The starting design is a nanobody set against a LysM domain-containing protein from Eubacteriales.

Target: MKYTIKKGDTLARISYRFKTPLKSIIYANNITSPDTINVGDTIIIPDEQDNPFAIEIITKNRILKLLSNDKVLKEYSVAVGKPSTPTPKGSWTIIKKGLWGEQFGGYFMQLSVPWGIYGIHGTNKPWSIGTRASNGCIRMYSNQAAEVYSIIPLNTPVLIY

Starting design: EVQLLESGGGEVQPGGSLRLSCAASGFTLSRYYMSWYRQAPGKQREWVSVIYTSGRTVYAESVKGRFTISRDNAKNTLYLQMSSLRAEDTAVYYCAKLGRGRSGGGNYWGQGTLVTVKP

Computed backbone of the complex, before any changes:
Amino acid sequence: MKYTIKKGDTLARISYRFKTPLKSIIYANNITSPDTINVGDTIIIPDEQDNPFAIEIITKNRILKLLSNDKVLKEYSVAVGKPSTPTPKGSWTIIKKGLWGEQFGGYFMQLSVPWGIYGIHGTNKPWSIGTRASNGCIRMYSNQAAEVYSIIPLNTPVLIY
Amino acid sequence: EVQLLESGGGEVQPGGSLRLSCAASGFTLSRYYMSWYRQAPGKQREWVSVIYTSGRTVYAESVKGRFTISRDNAKNTLYLQMSSLRAEDTAVYYCAKLGRGRSGGGNYWGQGTLVTVKP
């Protein structure tokens, strides 16, 4: 949704009122310090309808890029699928999110791949990050998976190439 | 209703060029991520290129430098300019609109247009 800043607003109060994680609001609006927001400014509060986020996963480089308004905000090292079980290239969306346990390393973000269950998630195998080690899912350090999980809504576009 | 109609396919010699078109109706093309995919006989459909709402473009490694995705927002039409064509580019080419929702696949597809690069 779009929201106009009013006198007395803080990002923390807006985050609480609209049940939207603070980092999601900060990254959606490219806020670098609290003094960059002013009364009368219009900001995006991310949701499935007004979603400024996208993810690019570059399998050759084992990198995940988080984009806001089509500009790269952050890059993360990831593990991708082994050559025998490759990560599925294409344009996908996040269709489901779950705080699953050690089986998936936590913070599972399911892709819209029609022939199998693939996702972006944390890992209990952090030594595998930067390699082709998975059965097709995208592994992240679990703290970085938690960050991305907290930021993106459902239907966030994911390009894997 | 979302409709995507591909055209411009045909036979071409190696090294030749073709321009594919995808006429879109039922939505404003520039408000969505739009992609080209292709499917060779007996193979899985593979992603070729995407254009973002901002105009950012990304290409599969196999076509980078040879193919150009573009759009004409006034005509609500997506294009794929293909050059330096090779036998391995022979496929049915599909225009795709990235869909919303929780169902698998997530894309809306056209019927496709056949590109044949003669050996």

Residues are numbered sequentially along each chain, not by an antibody scheme. The binder's Tyr37, Trp47, Val50 and Val58 cover a patch of target strands around Gly90, Leu159 and Tyr161. CDR2 meets the target's acidic Glu56 and Asp70, while CDR3 reaches from Trp92 across to Glu48. All structures and binding outcomes here come from computation, not measurement.

## Step 1

Tighter or looser binding after Y33M, S35G, Y52T and L98I?

Result: Much looser, by prediction. The substitutions remove side chains that hydrogen-bond to target Asp70, Ser91 and Glu56, and reshape one lying against Trp92. Those losses may matter, but the variant cannot be placed reliably. The starting design remains the parent sequence.

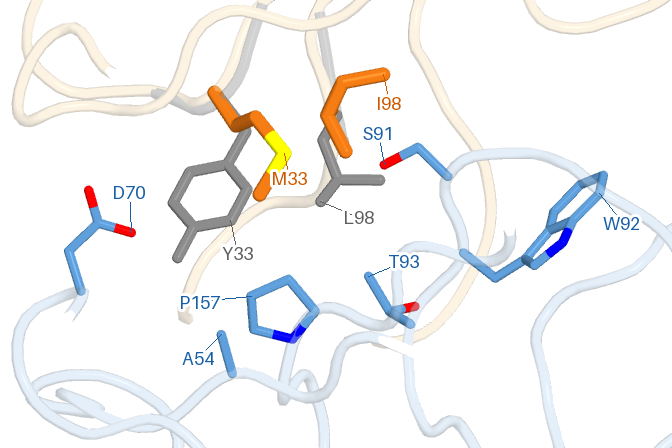
L98I and Y33M near target Asp70, Trp92 and Pro157, with old side chains gray, new ones orange and target residues blue. Throughout, dashed lines are the polar contacts of just the one model drawn; only those that persist from model to model count as bonds in the text.

## Step 2

What is the binding consequence of G104A and N107F in CDR3?

Result: Reduced binding is predicted. Binder Phe107 rests against target Ser91 and Trp92, while position 104 loses its faint contact with target Pro114. The added packing does not explain the decline, and neither substitution is kept.

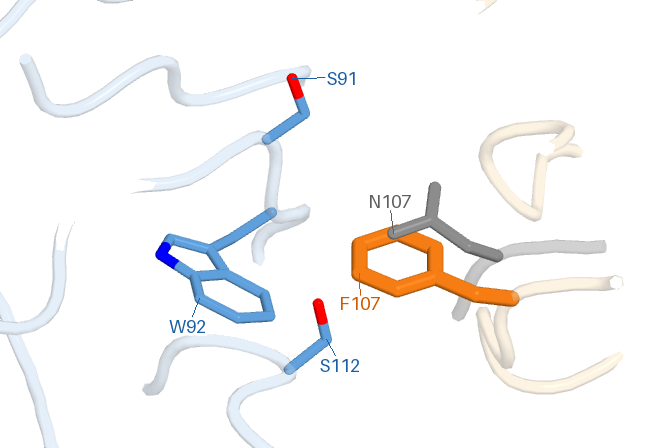
N107F beside target Ser91, Trp92 and Ser112.

## Step 3

Do R56Q and R100F reduce the binder's hold?

Result: Yes, the predicted hold is greatly reduced. In the parent sequence, Arg56 forms a salt bridge with target Glu56, and Arg100 lies near target Glu48. No dependable pose emerges, but losing positive charge beside these acids is a plausible cause.

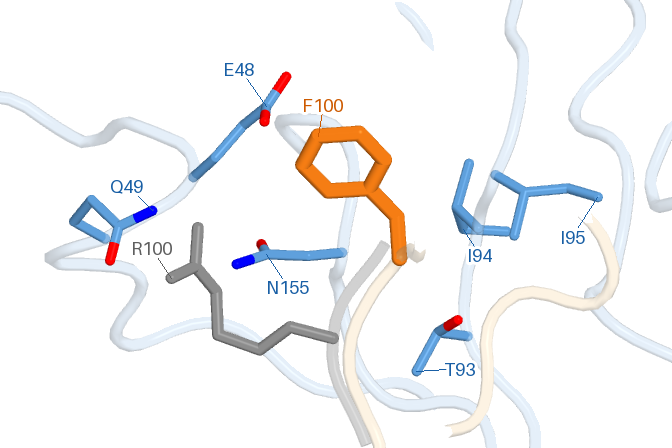
R100F near target Glu48, Gln49 and Asn155.

## Step 4

How should S54R in CDR2 rank against the parent sequence?

Result: Above it in predicted binding. Arginine gives up serine's side-chain hydrogen bond to target Asp70 but keeps the backbone bond and packing. It also reaches target Asn69, hydrogen-bonding and lying against it, while binder Arg56 settles onto Asp70. A long, positive side chain seems to suit this acidic loop. S54R is carried forward.

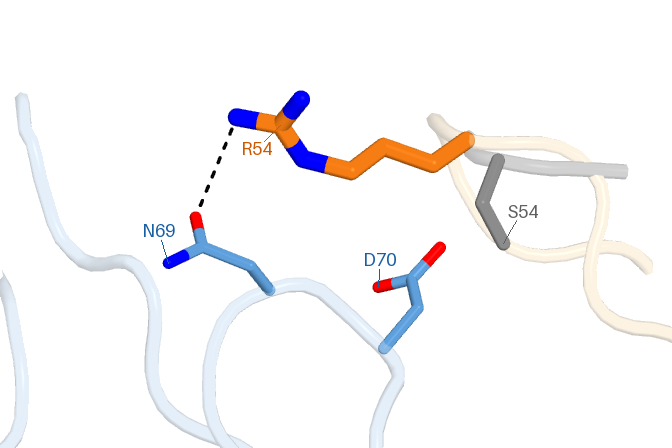
S54R beside target Asn69 and Asp70.

## Step 5

Verdict on Y52M, L98A, G101Q and N107Q?

Result: Beneficial, as modelled. Binder Gln107 hydrogen-bonds to target Ser112 and the Ser91 backbone and lies against Trp92, where the shorter asparagine only grazed Ser91. The other substitutions give up most of their positions' contacts, including hydrogen bonds to target Glu56 and Asn155.

The pose shifts: binder Arg54 leaves target Asn69, but framework Tyr37 gains target Trp92, and framework Gln44 and Arg45 meet target Trp115. These gains may outweigh the losses, though no substitution can be credited alone. All four enter the parent sequence.

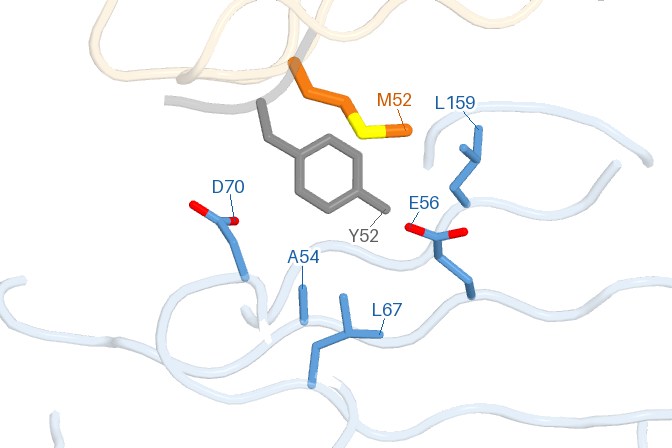
Y52M near target Glu56, Asp70 and Leu159.

## Step 6

What would you expect S35E, R56W, A98K and G99L to do to binding?

Result: They are expected to weaken it greatly. The binder adopts a different pose, with its Glu35 hydrogen-bonded to target Ser91. Binder Trp56 replaces neither arginine's salt bridge to target Glu56 nor its hydrogen bond to Tyr161, which probably contributes.

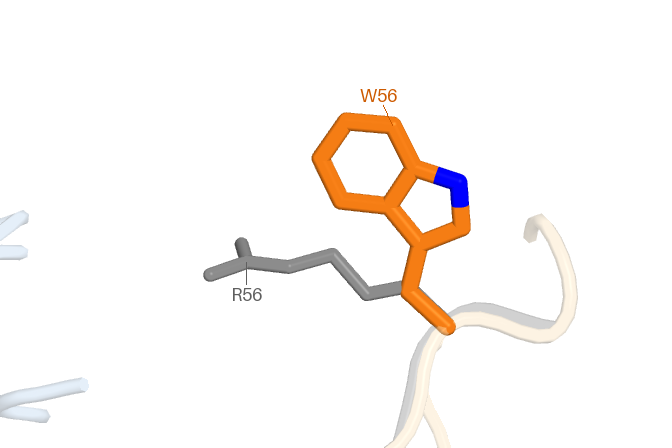
R56W, with the old binder laid onto the new pose and no target residue close enough to draw.

## Step 7

Tighter or looser after S35K and V58I?

Result: Far looser in the prediction. Binder Ser35 sits at the edge of target Ser91, and binder Val58 rests on target Leu159 and Tyr161. Larger side chains may crowd these sites, but there is no trustworthy pose to confirm it.

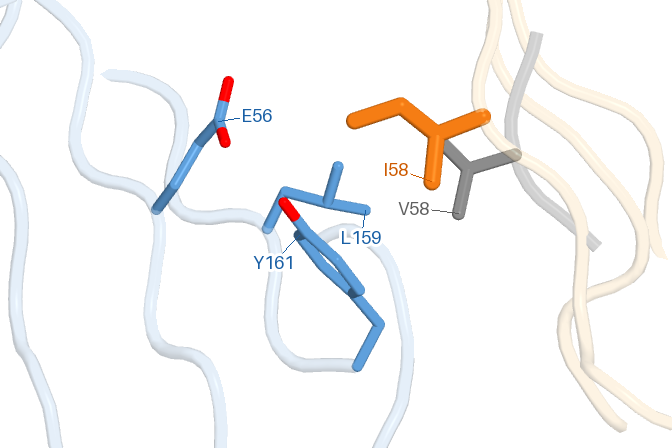
V58I near target Glu56, Leu159 and Tyr161.

## Step 8

What does G106I in CDR3 mean for binding?

Result: Sharply reduced binding is predicted. Glycine brushes target Ser112, whereas isoleucine finds no lasting partner, and packing elsewhere on target Trp115, Ser91 and Ile95 is lost. The loop may need glycine's small size or backbone freedom here.

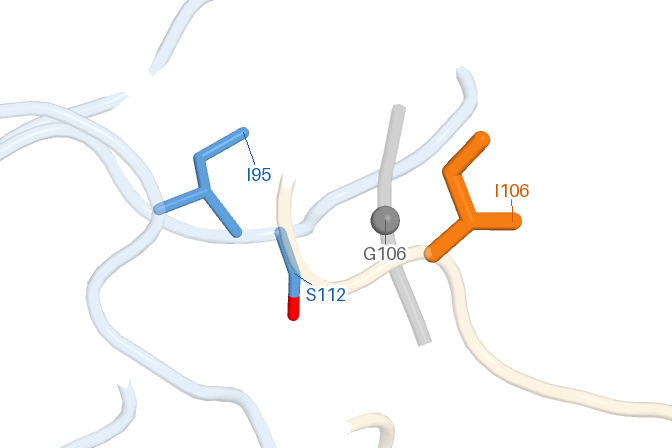
G106I near target Ile95 and Ser112.

## Step 9

Do Y33R, S35T, M52L and G104A loosen the hold on the target?

Result: Yes, the computed hold falls steeply. Binder Arg33 keeps tyrosine's contact with target Pro157, and binder Thr35 meets target Ser91. However, the binder's Arg56 and Gln107 lose their hydrogen bonds to target Tyr161 and Ser112, suggesting a cost away from the substituted sites.

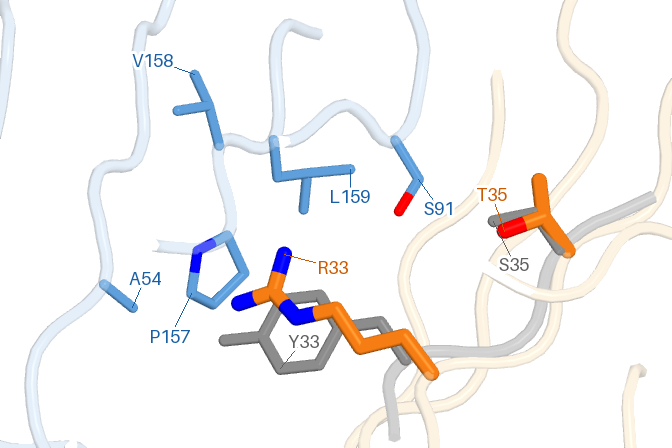
Y33R and S35T near target Ser91 and Pro157.

## Step 10

Where does the variant with S35F, V50W, G99Y and R100S rank?

Result: Far below the parent sequence in predicted binding. The new aromatic rings all find contacts, but the pose shifts and framework packing on target Gly90, Trp92 and Trp115 is lost in part. Binder Ser100 also forfeits arginine's salt bridge to target Glu48. The added bulk apparently cannot compensate.

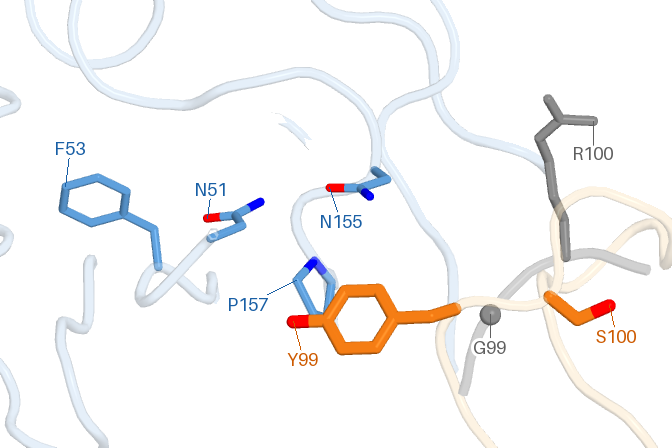
R100S and G99Y near target Asn155 and Pro157, with the old binder laid onto the new pose.

## Step 11

Verdict on S35R and R100E?

Result: Strongly detrimental, by prediction. R100E puts a negative charge where arginine paired with target Glu48, and S35R adds bulk near target Ser91. Repulsion and crowding are reasonable guesses, since the variant has no reliable pose.

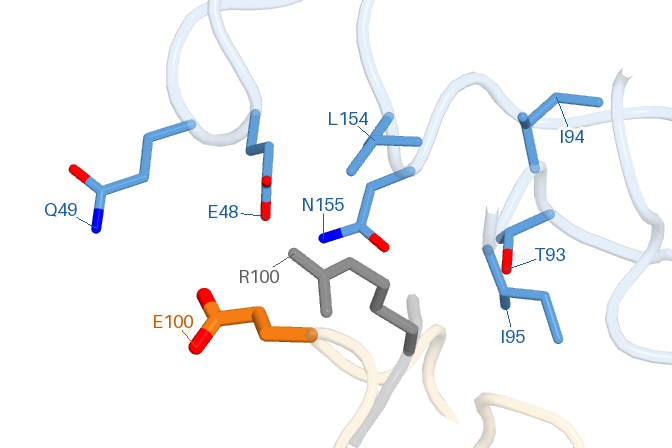
R100E near target Glu48, Ile95 and Asn155.

## Step 12

What should G105Y and Q107L in CDR3 do to binding strength?

Result: They are predicted to weaken it. Binder Tyr105 gains a hydrogen bond to target Glu48 and packing on Ile95 and Leu154. Binder Leu107 stays against target Trp92, but its side chain cannot hydrogen-bond to Ser91 or Ser112. That loss, with others elsewhere, may outweigh the gain.

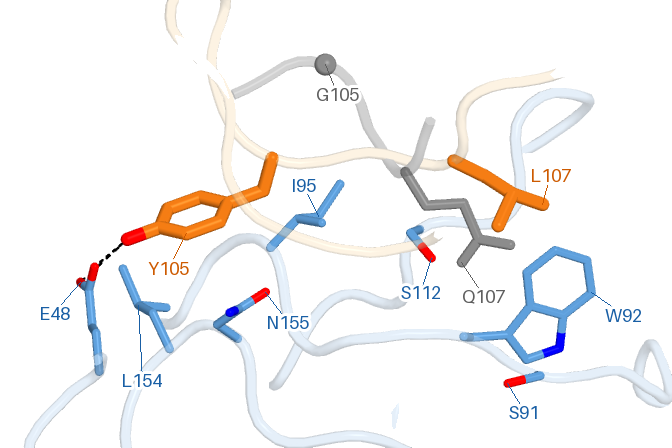
Q107L and G105Y near target Glu48, Trp92, Ile95 and Ser112.

## Step 13

Tighter or looser with M52L and Q107L?

Result: Looser, as computed. Leucine at binder position 52 skims target Glu56 and Leu159 much as methionine does, while Q107L again removes hydrogen bonds to target Ser91 and Ser112. Together with step 12, this points toward Q107L as the liability.

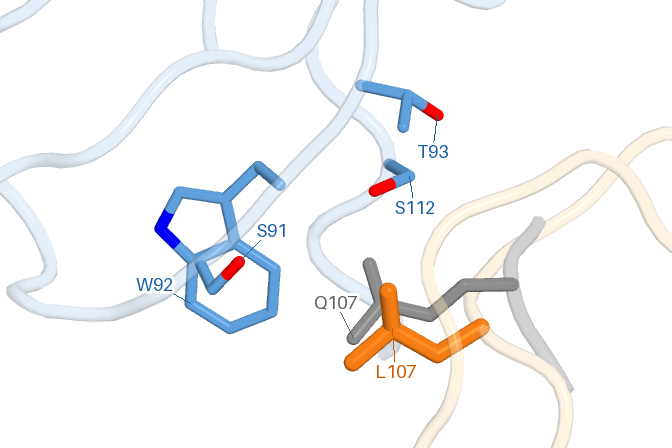
Q107L beside target Ser91, Trp92 and Ser112.

## Step 14

How is binding affected by Y33L, R54N, G99D and R100Y?

Result: Predicted binding is greatly reduced. The binder loses the arginines that pair with target Asp70 and Glu48, and gains an acid of its own. Poorer charge matching is a likely cause, though the pose is too uncertain to tell.

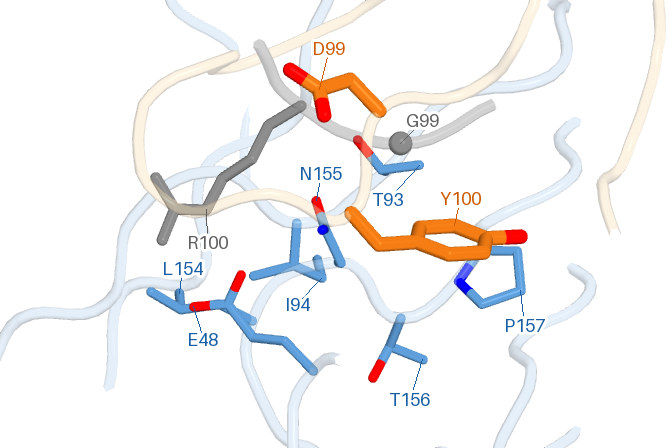
R100Y and G99D near target Glu48 and Asn155, with the variant laid onto the earlier design's pose.

## Step 15

Do M52L and G105Y reduce the binder's hold?

Result: No, the predicted hold becomes firmer. Where glycine only grazed target Ile95, binder Tyr105 lies against target Ile95, Leu154 and Asn155 and hydrogen-bonds to Glu48. Binder Leu52 stays peripheral, and some packing elsewhere is lost. Tyrosine, with a ring for the nonpolar patch and a hydroxyl for the acid, is the likelier contributor, and unlike in step 12, binder Gln107 is intact. Both substitutions are carried forward.

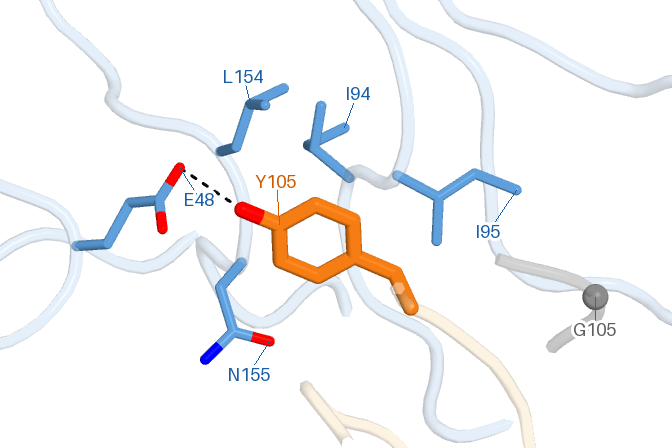
G105Y near target Glu48, Ile95 and Leu154, with the old binder laid onto the new pose.

## Step 16

How does the variant with Y33M, L52R, R100Y and Y105F rank?

Result: Far below the parent sequence in modelled binding. Binder Arg52 gains salt bridges to target Glu56 and Asp70. However, binder Tyr100 trades a salt bridge to target Glu48 for a hydrogen bond, Phe105 loses steady contact with the target, and Gln107 loses its bond to target Ser112. The CDR3 losses seem to dominate.

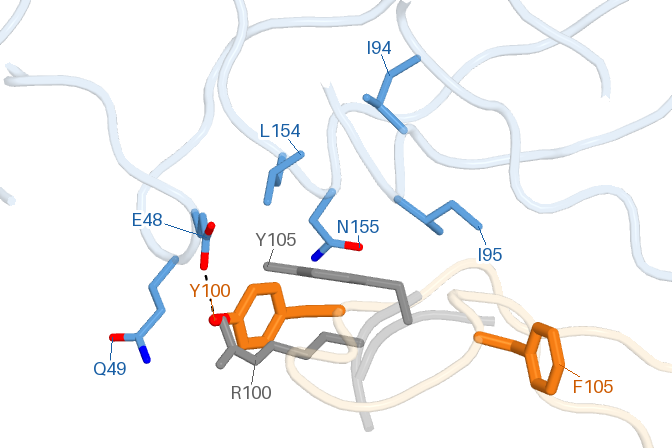
R100Y and Y105F near target Glu48, Ile95 and Asn155.

## Step 17

Verdict on A98W and G106N?

Result: Strongly detrimental in the prediction. Both replace small CDR3 residues that lightly touch the target, near its Trp92 and Ser112 respectively. No credible pose is found, but crowding or a distorted loop would fit, echoing step 8.

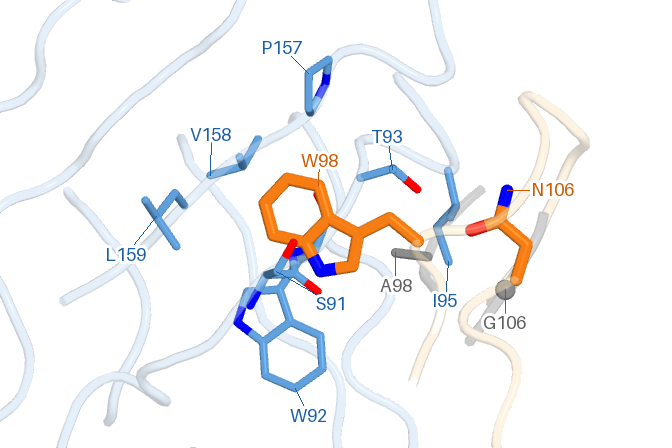
A98W and G106N near target Trp92, Thr93 and Ile95, with the variant laid onto the earlier design's pose.

## The final design and what the target wants

The best design comes from step 15 and is predicted to bind far better than the start. It carries Y52L, S54R, L98A, G101Q, G105Y and N107Q, and its interface is modelled with confidence.

Final design: EVQLLESGGGEVQPGGSLRLSCAASGFTLSRYYMSWYRQAPGKQREWVSVILTRGRTVYAESVKGRFTISRDNAKNTLYLQMSSLRAEDTAVYYCAKAGRQRSGYGQYWGQGTLVTVKP

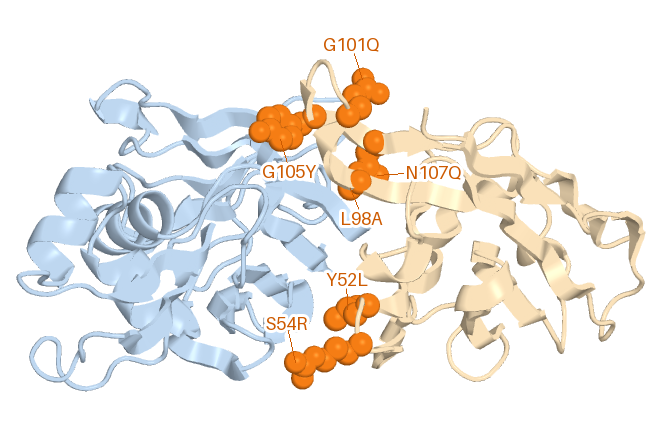
The final complex, with the target pale blue, the binder pale orange and side chains that differ from the start as orange spheres.

The predictions favor an aromatic and nonpolar centre, with binder Tyr33, Tyr37, Trp47, Val50 and Val58 covering target Gly90, Trp92, Pro157, Leu159 and Tyr161. Around it, they favor arginines at binder positions 54, 56 and 100, paired with target Asp70, Glu56 and Glu48 respectively. In CDR3 they prefer side chains that both pack and hydrogen-bond: Tyr105 against target Ile95, Leu154 and Glu48, and Gln107 against target Trp92 and Ser112.

They disfavor replacing binder Gly106, removing those arginines or making position 107 nonpolar. Every variant that replaces binder Ser35 also fares much worse, though always alongside other substitutions. Only S54R and G106I are tested alone, so the other preferences are inferred from combinations and modelled contacts.